Minibinder design against a Caldilineaceae pterin diphosphokinase

The target is 2-amino-4-hydroxy-6-hydroxymethyldihydropteridine diphosphokinase from Caldilineaceae, an enzyme of folate biosynthesis.

Target sequence, possibly one domain of the protein: MATALILAGSNVDRERNLPAALDALRRLPGLRVQAVSAIHDTPAIGPDGRPSGQPNFHNVALRVETELGYQQLRQRLREVEARLGRVRTEDKFAPRPIDLDIVWYAPDDGGPPVVDPDLARYAHVVLPLAEIAPDWQDPTTGHSLQELAARFRPTARPAG

The site on the target spans helical residues (Glu15, Arg16, Pro19, Leu22, Asp23, Arg26), strand residues (Val33 through Val36, Asp41, His58, Val60, Leu62) and loop residues (Val12, Asp13, Ala38, Ile39).

The starting design is an 88-residue minibinder: EVFYAASADDRRERRIYVLLNLYLKSILLDEPLSEDEVRAVLKELGGSDSSSSSSSSYSEDFYSDGKKYRYVLEKDSSGNFRLRREEV

The predicted pose of the binder on its target:
Amino acid sequence: MATALILAGSNVDRERNLPAALDALRRLPGLRVQAVSAIHDTPAIGPDGRPSGQPNFHNVALRVETELGYQQLRQRLREVEARLGRVRTEDKFAPRPIDLDIVWYAPDDGGPPVVDPDLARYAHVVLPLAEIAPDWQDPTTGHSLQELAARFRPTARPAG
Amino acid sequence: EVFYAASADDRRERRIYVLLNLYLKSILLDEPLSEDEVRAVLKELGGSDSSSSSSSSYSEDFYSDGKKYRYVLEKDSSGNFRLRREEV
């Protein structure tokens, strides 16, 4: 079976939409959830790269095993988004009921993984992923997810 | 500093955040709560160890986004604690 890291995010009715999307994912045939991160609360970013004033996102990462190919899995995720979202706007910075993104897809046939080349740029991607796949090495940077996560957090901790 | 003082809304939102996190873990992994997780849920539901020892069901209602959610900590038939959530 292939392994994938999926990032789920919501900034509209997050306490309803995020559990509903994750429950829909759990019920997909040929997909098994193996790990789930804590919820991460992050600011919404506007078109100028600054906080947009929209509600914060709740983001959670999932590690899954799947019998689906990359494009099949992506299509299933888009179907879940559409079912929950009913999007009627082209504004990509408008509030989103749910976003489901494949950040990492590792095929079981020994082929190269499909990894988001920009994954290391965003704390809201790296931090939850590092919780569920800390030792996985990002092919773009050569660093593990836990090494990348350390760049967003203070490394000092109290003993004890 | 980021906050000068915690408000009642900030404390309620933190309680909801903790409960939602444990709820998502519970439904996705289909696992009973650990002892530490049970303790965390009881803290957020305002539970106390002075309650009846024969029943192990604790609940509280929370308002969020104009909706009312009930979180229920209850013992299953195997004696394990699980966290349930319903819109009321």
């Amino acid at each position: 079976m292939a392994t994938a890291l999926i990032l789920a995010g919501s900034n509209v009715d997050r306490e309803r939409n995020l559990p509903a999307a994750l429950d829909a994912l759990r019920r997909l045939p040929g997909l098994r959830v193996q790990a789930v991160s804590a919820i991460h609360d992050t600011p919404a970013i506007g078109p100028d790269g600054r906080p947009s004033g929209q509600p914060n996102f709740h983001n959670v990462a999932l590690r899954v095993e799947t019998e689906l190919g990359y494009q099949q899995l992506r299509q299933r995720l888009r179907e879940v988004e559409a079912r929950l979202g009913r999007v009627r706007t082209e504004d990509k910075f408008a509030p989103r009921p749910i976003d489901l993104d494949i950040v990492w897809y590792a095929p079981d046939d020994g082929g190269p993984p499909v990894v988001d080349p920009d994954l290391a740029r965003y704390a809201h991607v790296v931090l939850p992923l590092a919780e569920i796949a800390p030792d996985w090495q990002d092919p773009t940077t050569g660093h593990s997810l836990q090494e990348l996560a350390a760049r967003f957090r203070p490394t000092a901790r109290p003993a004890g | 500093e980021v906050f000068y003082a915690a408000s009642a809304d900030d404390r309620r939102e933190r309680r909801i955040y903790v409960l939602l996190n444990l709820y998502l873990k519970s439904i996705l992994l289909d696992e009973p709560l650990s002892e530490d997780e049970v303790r965390a849920v009881l803290k957020e539901l305002g539970g106390s160890d002075s309650s009846s020892s024969s029943s192990s069901s604790y609940s509280e209602d929370f308002y969020s986004d104009g909706k009312k959610y009930r979180y229920v900590l209850e013992k299953d038939s195997s004696g394990n604690f699980r966290l349930r959530r319903e819109e009321v």

Every structure and binding outcome here is computed rather than measured. Each candidate is made from the running best and compared with it, and replacements carry forward only when a candidate takes over that role. The first running best is the starting design, which cannot be placed on the target with confidence.

The first candidate combines L20Q and L28F in the binder's first helix with D65A in a loop. None of the old residues has assignable contacts. Engineered into the running best, these replacements are predicted to loosen binding. The candidate has no reliable placement either, so contacts cannot explain the result, and it is set aside.

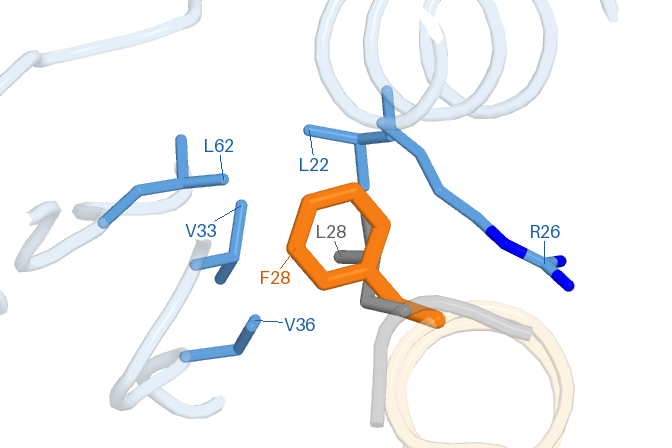
L28F is shown with the old side chain in gray, the new one in orange, and target Leu22, Arg26, Val33, Val36 and Leu62 in blue. Here and below, any dashes link polar atoms that lie close in one sampled model; only those that persist from model to model count as bonds in the text.

The next candidate carries L20I, L24A, K25V and L29V, all at first-helix positions with no established partners. It seems from the prediction that this variant binds less strongly than the running best, and it is dropped. Its position remains uncertain. Isoleucine and valine branch close to the backbone and generally suit helices less well than leucine or lysine, which may contribute, but no single replacement can be blamed.

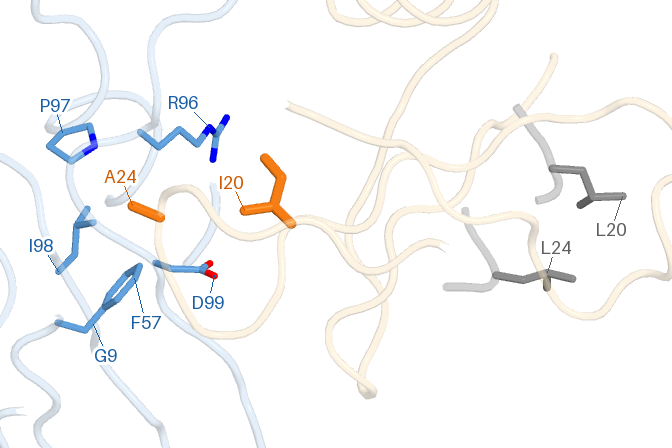
L24A and L20I are shown near target Phe57, Arg96, Pro97, Ile98 and Asp99, with the old binder laid onto the new pose.

Another candidate joins I27L and L29Y in the helix to S64H in the binder's second strand, again with no known contacts for the old residues. The computed expectation is that the combination weakens binding, so the starting design stays. No dependable interface emerges to suggest why.

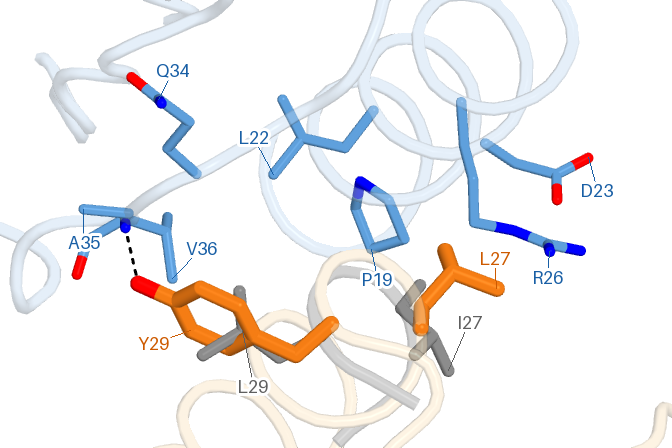
L29Y and I27L are shown with target Pro19, Leu22, Asp23, Arg26 and Gln34 through Val36.

N21S alone shortens a polar helix residue whose partners are unknown. Under N21S, predicted binding is essentially unaffected, and the replacement is not kept. The binder still finds no definite position on the target.

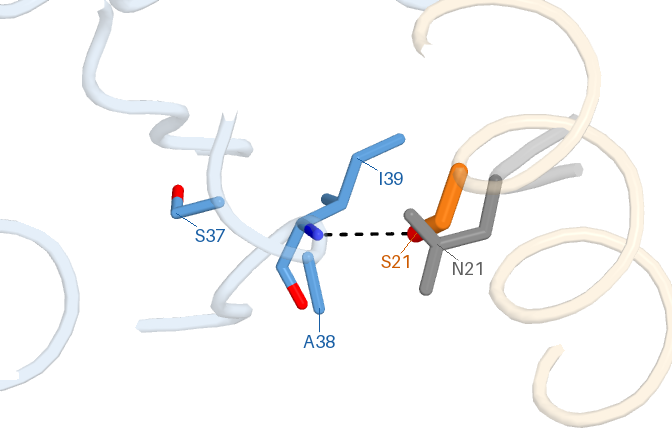
N21S is shown beside target Ser37, Ala38 and Ile39.

I27M exchanges the binder's branched Ile27, which has no assignable contact, for a longer, flexible side chain. There is reason to expect that I27M makes binding far stronger, and this candidate becomes the running best. The binder now has a defined position, with Met27 lying against target Asp23 and Arg26 and its backbone forming a hydrogen bond to Arg26. Methionine plausibly bends to fit the carbon portions of these charged residues, and it also suits a helix. Leucine brings no such gain in the earlier candidate, although the accompanying replacements there cloud the comparison.

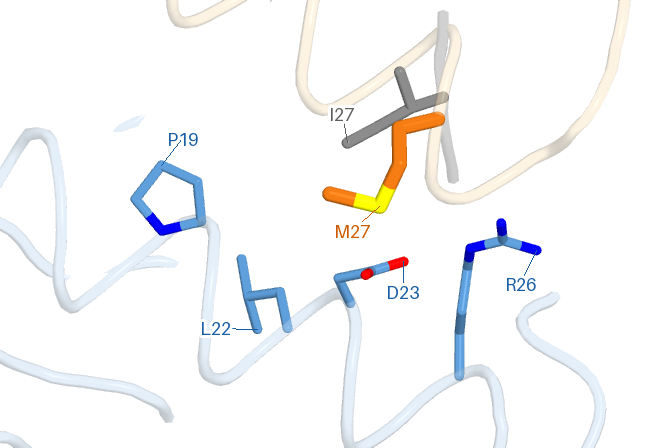
I27M is shown with target Pro19, Leu22, Asp23 and Arg26.

Y17V, L24Y and M27N come together in the same helix. Binder Tyr17 rests on target Ile39 and hydrogen-bonds to its backbone, Leu24 touches target Pro19, Leu22 and Ile39, and Met27 meets target Asp23 and Arg26. Assuming the binder acquires these replacements, the complex is predicted to be less stable, so none is kept. Val17 still touches Ile39 but loses the hydrogen bond, and Tyr24 additionally reaches target Leu18 and Val60. Asn27 retains only the backbone bond to Arg26. Elsewhere, binder Asn21 shifts its hydrogen bond from the backbone of target Ile39 to that of Ser37, and binder Leu29 leaves target Val36. The lost methionine packing is a plausible cost, though the bulky tyrosine could also be displacing the helix.

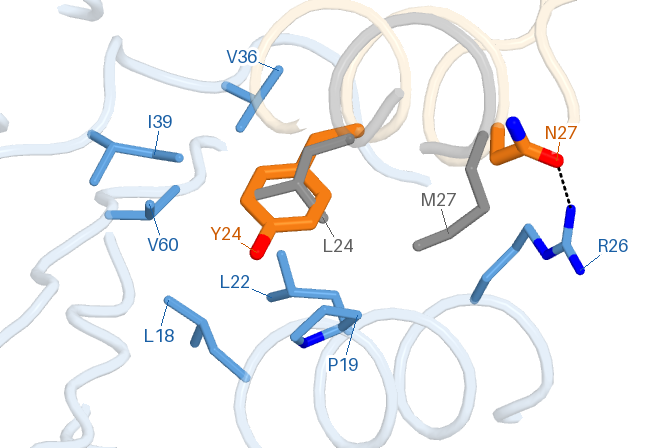
L24Y and M27N are shown with target Leu18, Pro19, Leu22, Arg26, Val36, Ile39 and Val60.

The next candidate has D30E in a loop, K67R in the third strand and R85F in the fourth. Binder Asp30 has no lasting contact, Lys67 sits near the like-charged target Arg16, and Arg85 touches target Pro19 while hydrogen-bonding to the backbone of Glu15. Engineered into the running best, the replacements tighten modelled binding, and all three carry forward. The longer Glu30 forms a salt bridge with target Arg26. Arg67 remains near the charge of Arg16, but now lies against both Arg16 and Asp13 of the target and forms a salt bridge with Asp13. Phe85 gives up the hydrogen bond and keeps Pro19, whose ring suits an aromatic partner. Better charge pairing and nonpolar contact may both help, but their shares cannot be separated.

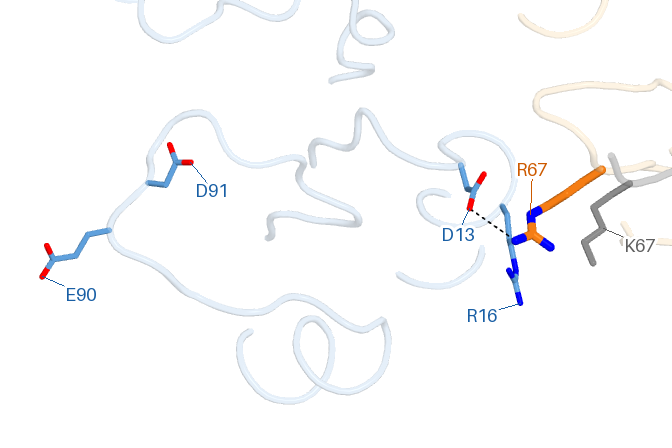
K67R is shown with target Asp13, Arg16, Glu90 and Asp91.

K25Q removes the charge from a helix residue that has no persistent target contact in the running best. It seems from the prediction that the K25Q variant binds far less strongly, so Lys25 stays. Gln25 touches target Val36, binder Phe62 and Ser64 gain contacts with target Glu15 and Asp13, and binder Glu87 loses a salt bridge to target Arg16. These mixed changes do not explain so large a loss. The lysine may matter through overall charge or the binder's own structure.

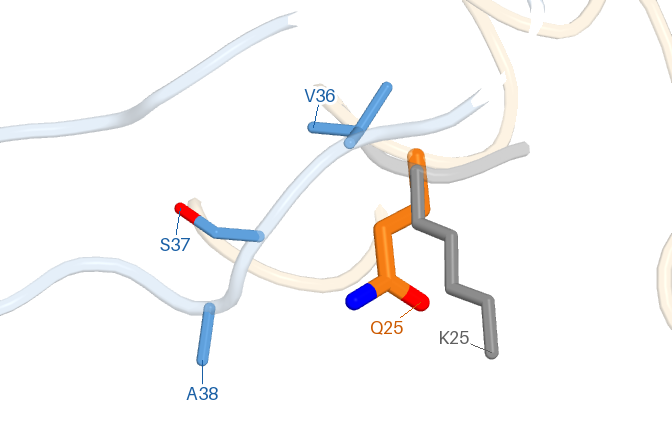
K25Q is shown beside target Val36, Ser37 and Ala38.

D10T, Y17I, L20T and N21S all fall in the first helix. Binder Asp10 has no steady partner, while Leu20 touches target Glu15, Pro19 and Ile39. Binder Tyr17 and Asn21 each touch Ile39 and hydrogen-bond to its backbone, and Asn21 also meets target Ala38. The computed expectation is that this set strengthens binding, and it becomes the running best.

Ile17 loses the hydrogen bond but spreads across target Ile39, Asp41 and His58. Thr20 touches only Ile39, Ser21 keeps Ala38 and the bond to the Ile39 backbone, and Thr10 stays out of the interface. On the binder's sheet, Phe62 gains target Glu15, Leu83 gains Pro19, and Tyr69 hydrogen-bonds to Arg16. Smaller helix side chains may let the sheet settle closer, although no replacement is isolated here. The Glu30 salt bridge and the Met27 backbone bond to Arg26 both disappear, suggesting that neither is essential.

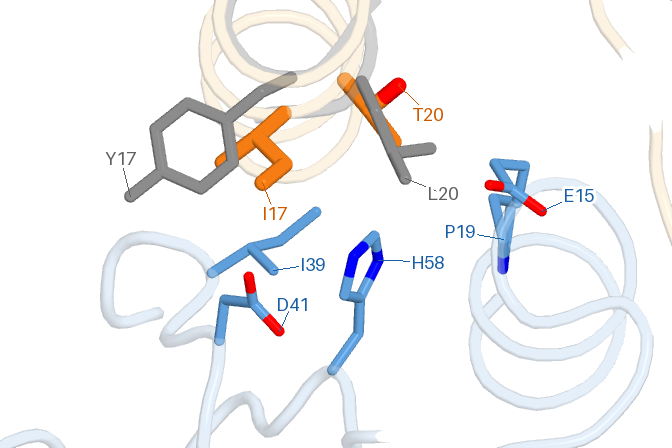
Y17I and L20T are shown with target Glu15, Pro19, Ile39, Asp41 and His58.

S21G, M27G, L28R and L29V form the next candidate. Binder Ser21 engages target Ala38 and Ile39, Met27 covers Asp23 and Arg26, Leu28 sits among Leu22, Arg26, Val33 and Val36, and Leu29 lies along Val33 through Val36. Under these replacements, predicted binding is far worse, and they are discarded. The binder can no longer be placed reliably. The glycines probably destabilize the helix, and arginine would bring positive charge into a largely nonpolar patch beside target Arg26.

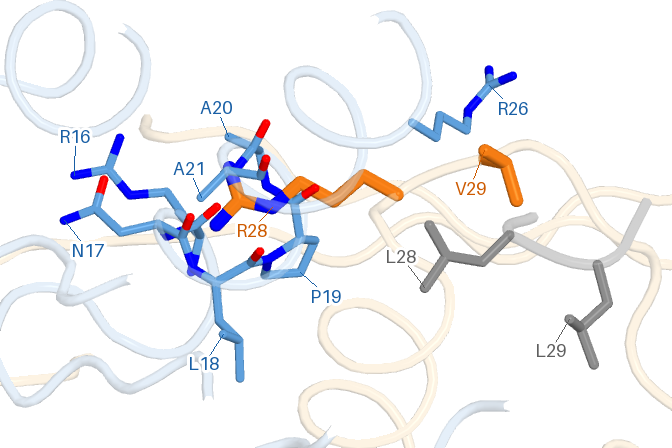
L28R and L29V are shown near target Arg16 through Ala21 and Arg26, with the variant laid onto the earlier design's pose.

F81Y adds a hydroxyl to binder Phe81, a fourth-strand residue with no regular target contact. There is reason to expect that F81Y makes binding neither appreciably stronger nor weaker, and Phe81 is retained. Tyr81 also stays clear of the target, which probably accounts for the tolerance.

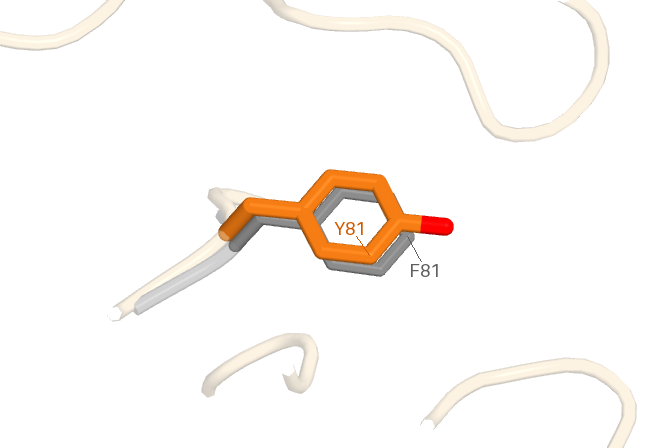
F81Y is shown with no target residue close enough to draw.

S21L, S64H and F85W each enlarge a binder side chain. Ser21 touches target Ala38 and bonds to the Ile39 backbone, Ser64 hydrogen-bonds to target Asp13, and Phe85 now rests on target Glu15 and Arg16. Assuming the binder acquires all three, the modelled complex will be far less stable, so the running best stands. No trustworthy placement remains. Leucine cannot supply the side-chain hydrogen bond of Ser21, and any of the larger residues might crowd the interface.

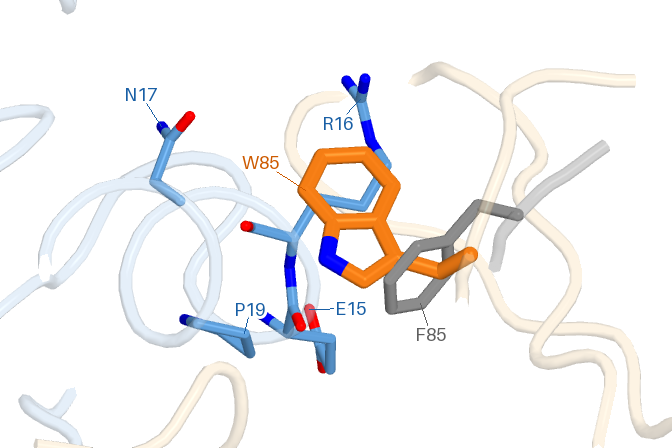
F85W is shown near target Glu15, Arg16, Asn17 and Pro19, with the variant laid onto the earlier design's pose.

R12Q, K25Q and D65N each turn a charged binder residue into an amide. Arg12 and Lys25 have no stable target partners, and Asp65 lies near the like-charged target Asp13. Engineered into the running best, these replacements are predicted to loosen binding and are not kept. Gln12 remains unengaged, Gln25 touches target Val36, and Asn65 only grazes Asp13. Binder Glu30 and Glu87 regain their salt bridges, but Tyr69 loses its bond to target Arg16, Leu83 leaves Pro19, and Phe85 leaves Glu15. K25Q is the natural suspect given its result alone, and it could mask any benefit from easing the repulsion.

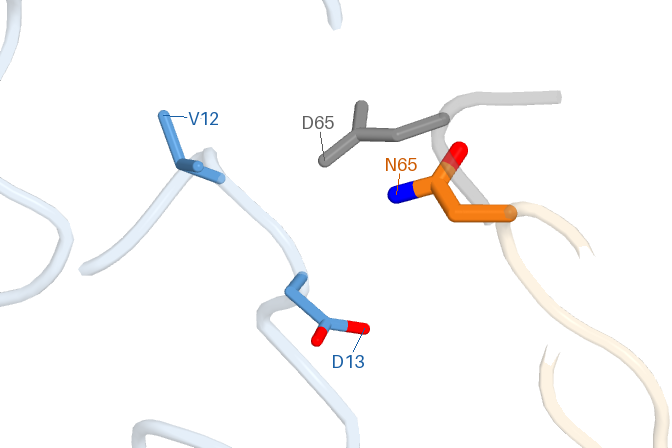
D65N is shown beside target Val12 and Asp13.

L83E puts a carboxylate in the fourth strand, where binder Leu83 touches target Pro19. It seems from the prediction that the L83E variant binds less strongly than the running best, so leucine stays. Glu83 makes no lasting contact, binder Phe62 leaves target Glu15, and target Arg16 loses its hydrogen bond with Tyr69 and its packing with Phe85. A charged group is a poor partner for the proline ring, and losing this contact may unseat the sheet. The Glu30 salt bridge returns but apparently does not compensate.

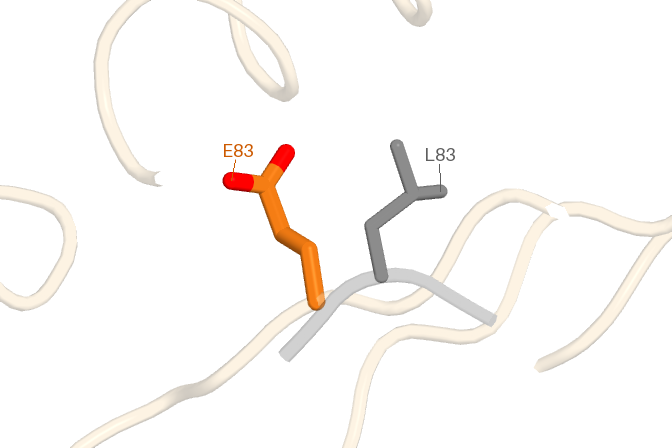
L83E is shown with the old binder laid onto the new pose and no target residue close enough to draw.

Another candidate combines I17L, S21G, L24F and S64G. Binder Ile17 touches target Ile39, Asp41 and His58, and Leu24 sits against Pro19, Leu22 and Ile39. The two serines hydrogen-bond to the target's Ile39 backbone and Asp13. The computed expectation is that the set greatly weakens binding, and it is rejected. The binder's position becomes uncertain. Glycine removes both serine hydroxyls and phenylalanine may be too large for position 24, but these possible causes cannot be told apart.

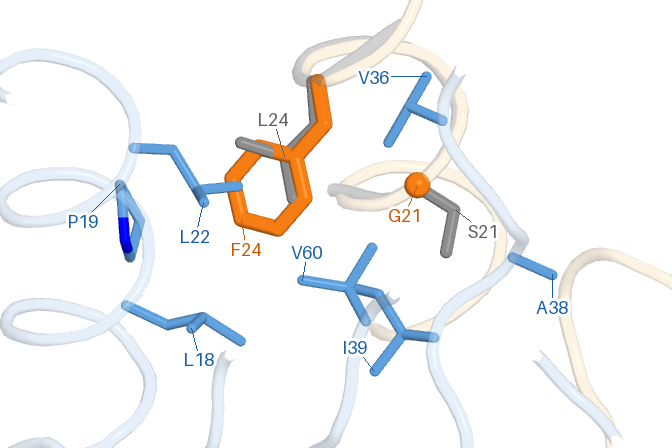
L24F and S21G are shown with target Leu18, Pro19, Leu22, Val36, Ala38, Ile39 and Val60.

The best design overall carries D10T, Y17I, L20T, N21S, I27M, D30E, K67R and R85F. It has a confidently modelled interface and is predicted to bind far better than the starting design.

Final sequence: EVFYAASADTRRERRIIVLTSLYLKSMLLEEPLSEDEVRAVLKELGGSDSSSSSSSSYSEDFYSDGRKYRYVLEKDSSGNFRLRFEEV

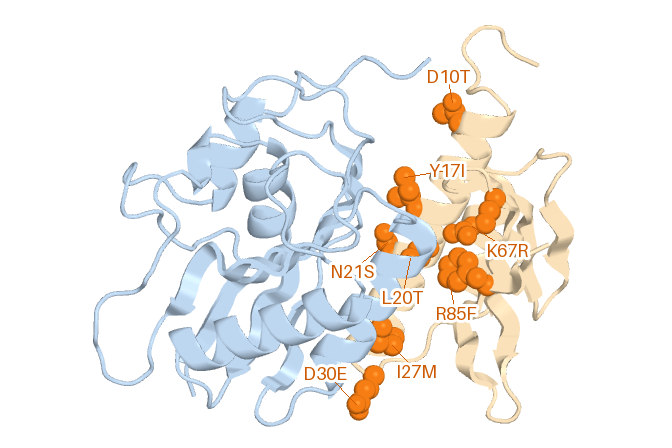
The whole final complex is shown with the target in pale blue, the binder in pale orange, and side chains that differ from the start as orange spheres.

The predictions favor a binder that lays a mostly nonpolar helix face across target Pro19, Leu22, Val33 through Val36, and Ile39. The clearest preference is for flexible methionine at binder position 27, against target Asp23 and Arg26. Leucines at 24, 28 and 29 cover the nonpolar patch, while Ile17, a compact Thr20 and a small hydrogen-bonding Ser21 surround target Ile39. Support for those choices comes from grouped replacements. On the binder's sheet, the predictions favor nonpolar Leu83 against target Pro19, accompanied by aromatic Phe62, Tyr69 and Phe85 around target Glu15 and Arg16, and by Ser64 bonding to Asp13.

The predictions argue directly against glutamate at binder position 83 and against glutamine in place of Lys25, even though that lysine has no steady target contact. Less directly, they disfavor glycine in the interface helix, aromatic bulk at 24, asparagine at 27, arginine at 28, and enlarging 21, 64 and 85 together. Extra salt bridges do not appear to repay the loss of close packing between the binder's sheet and the target's helix.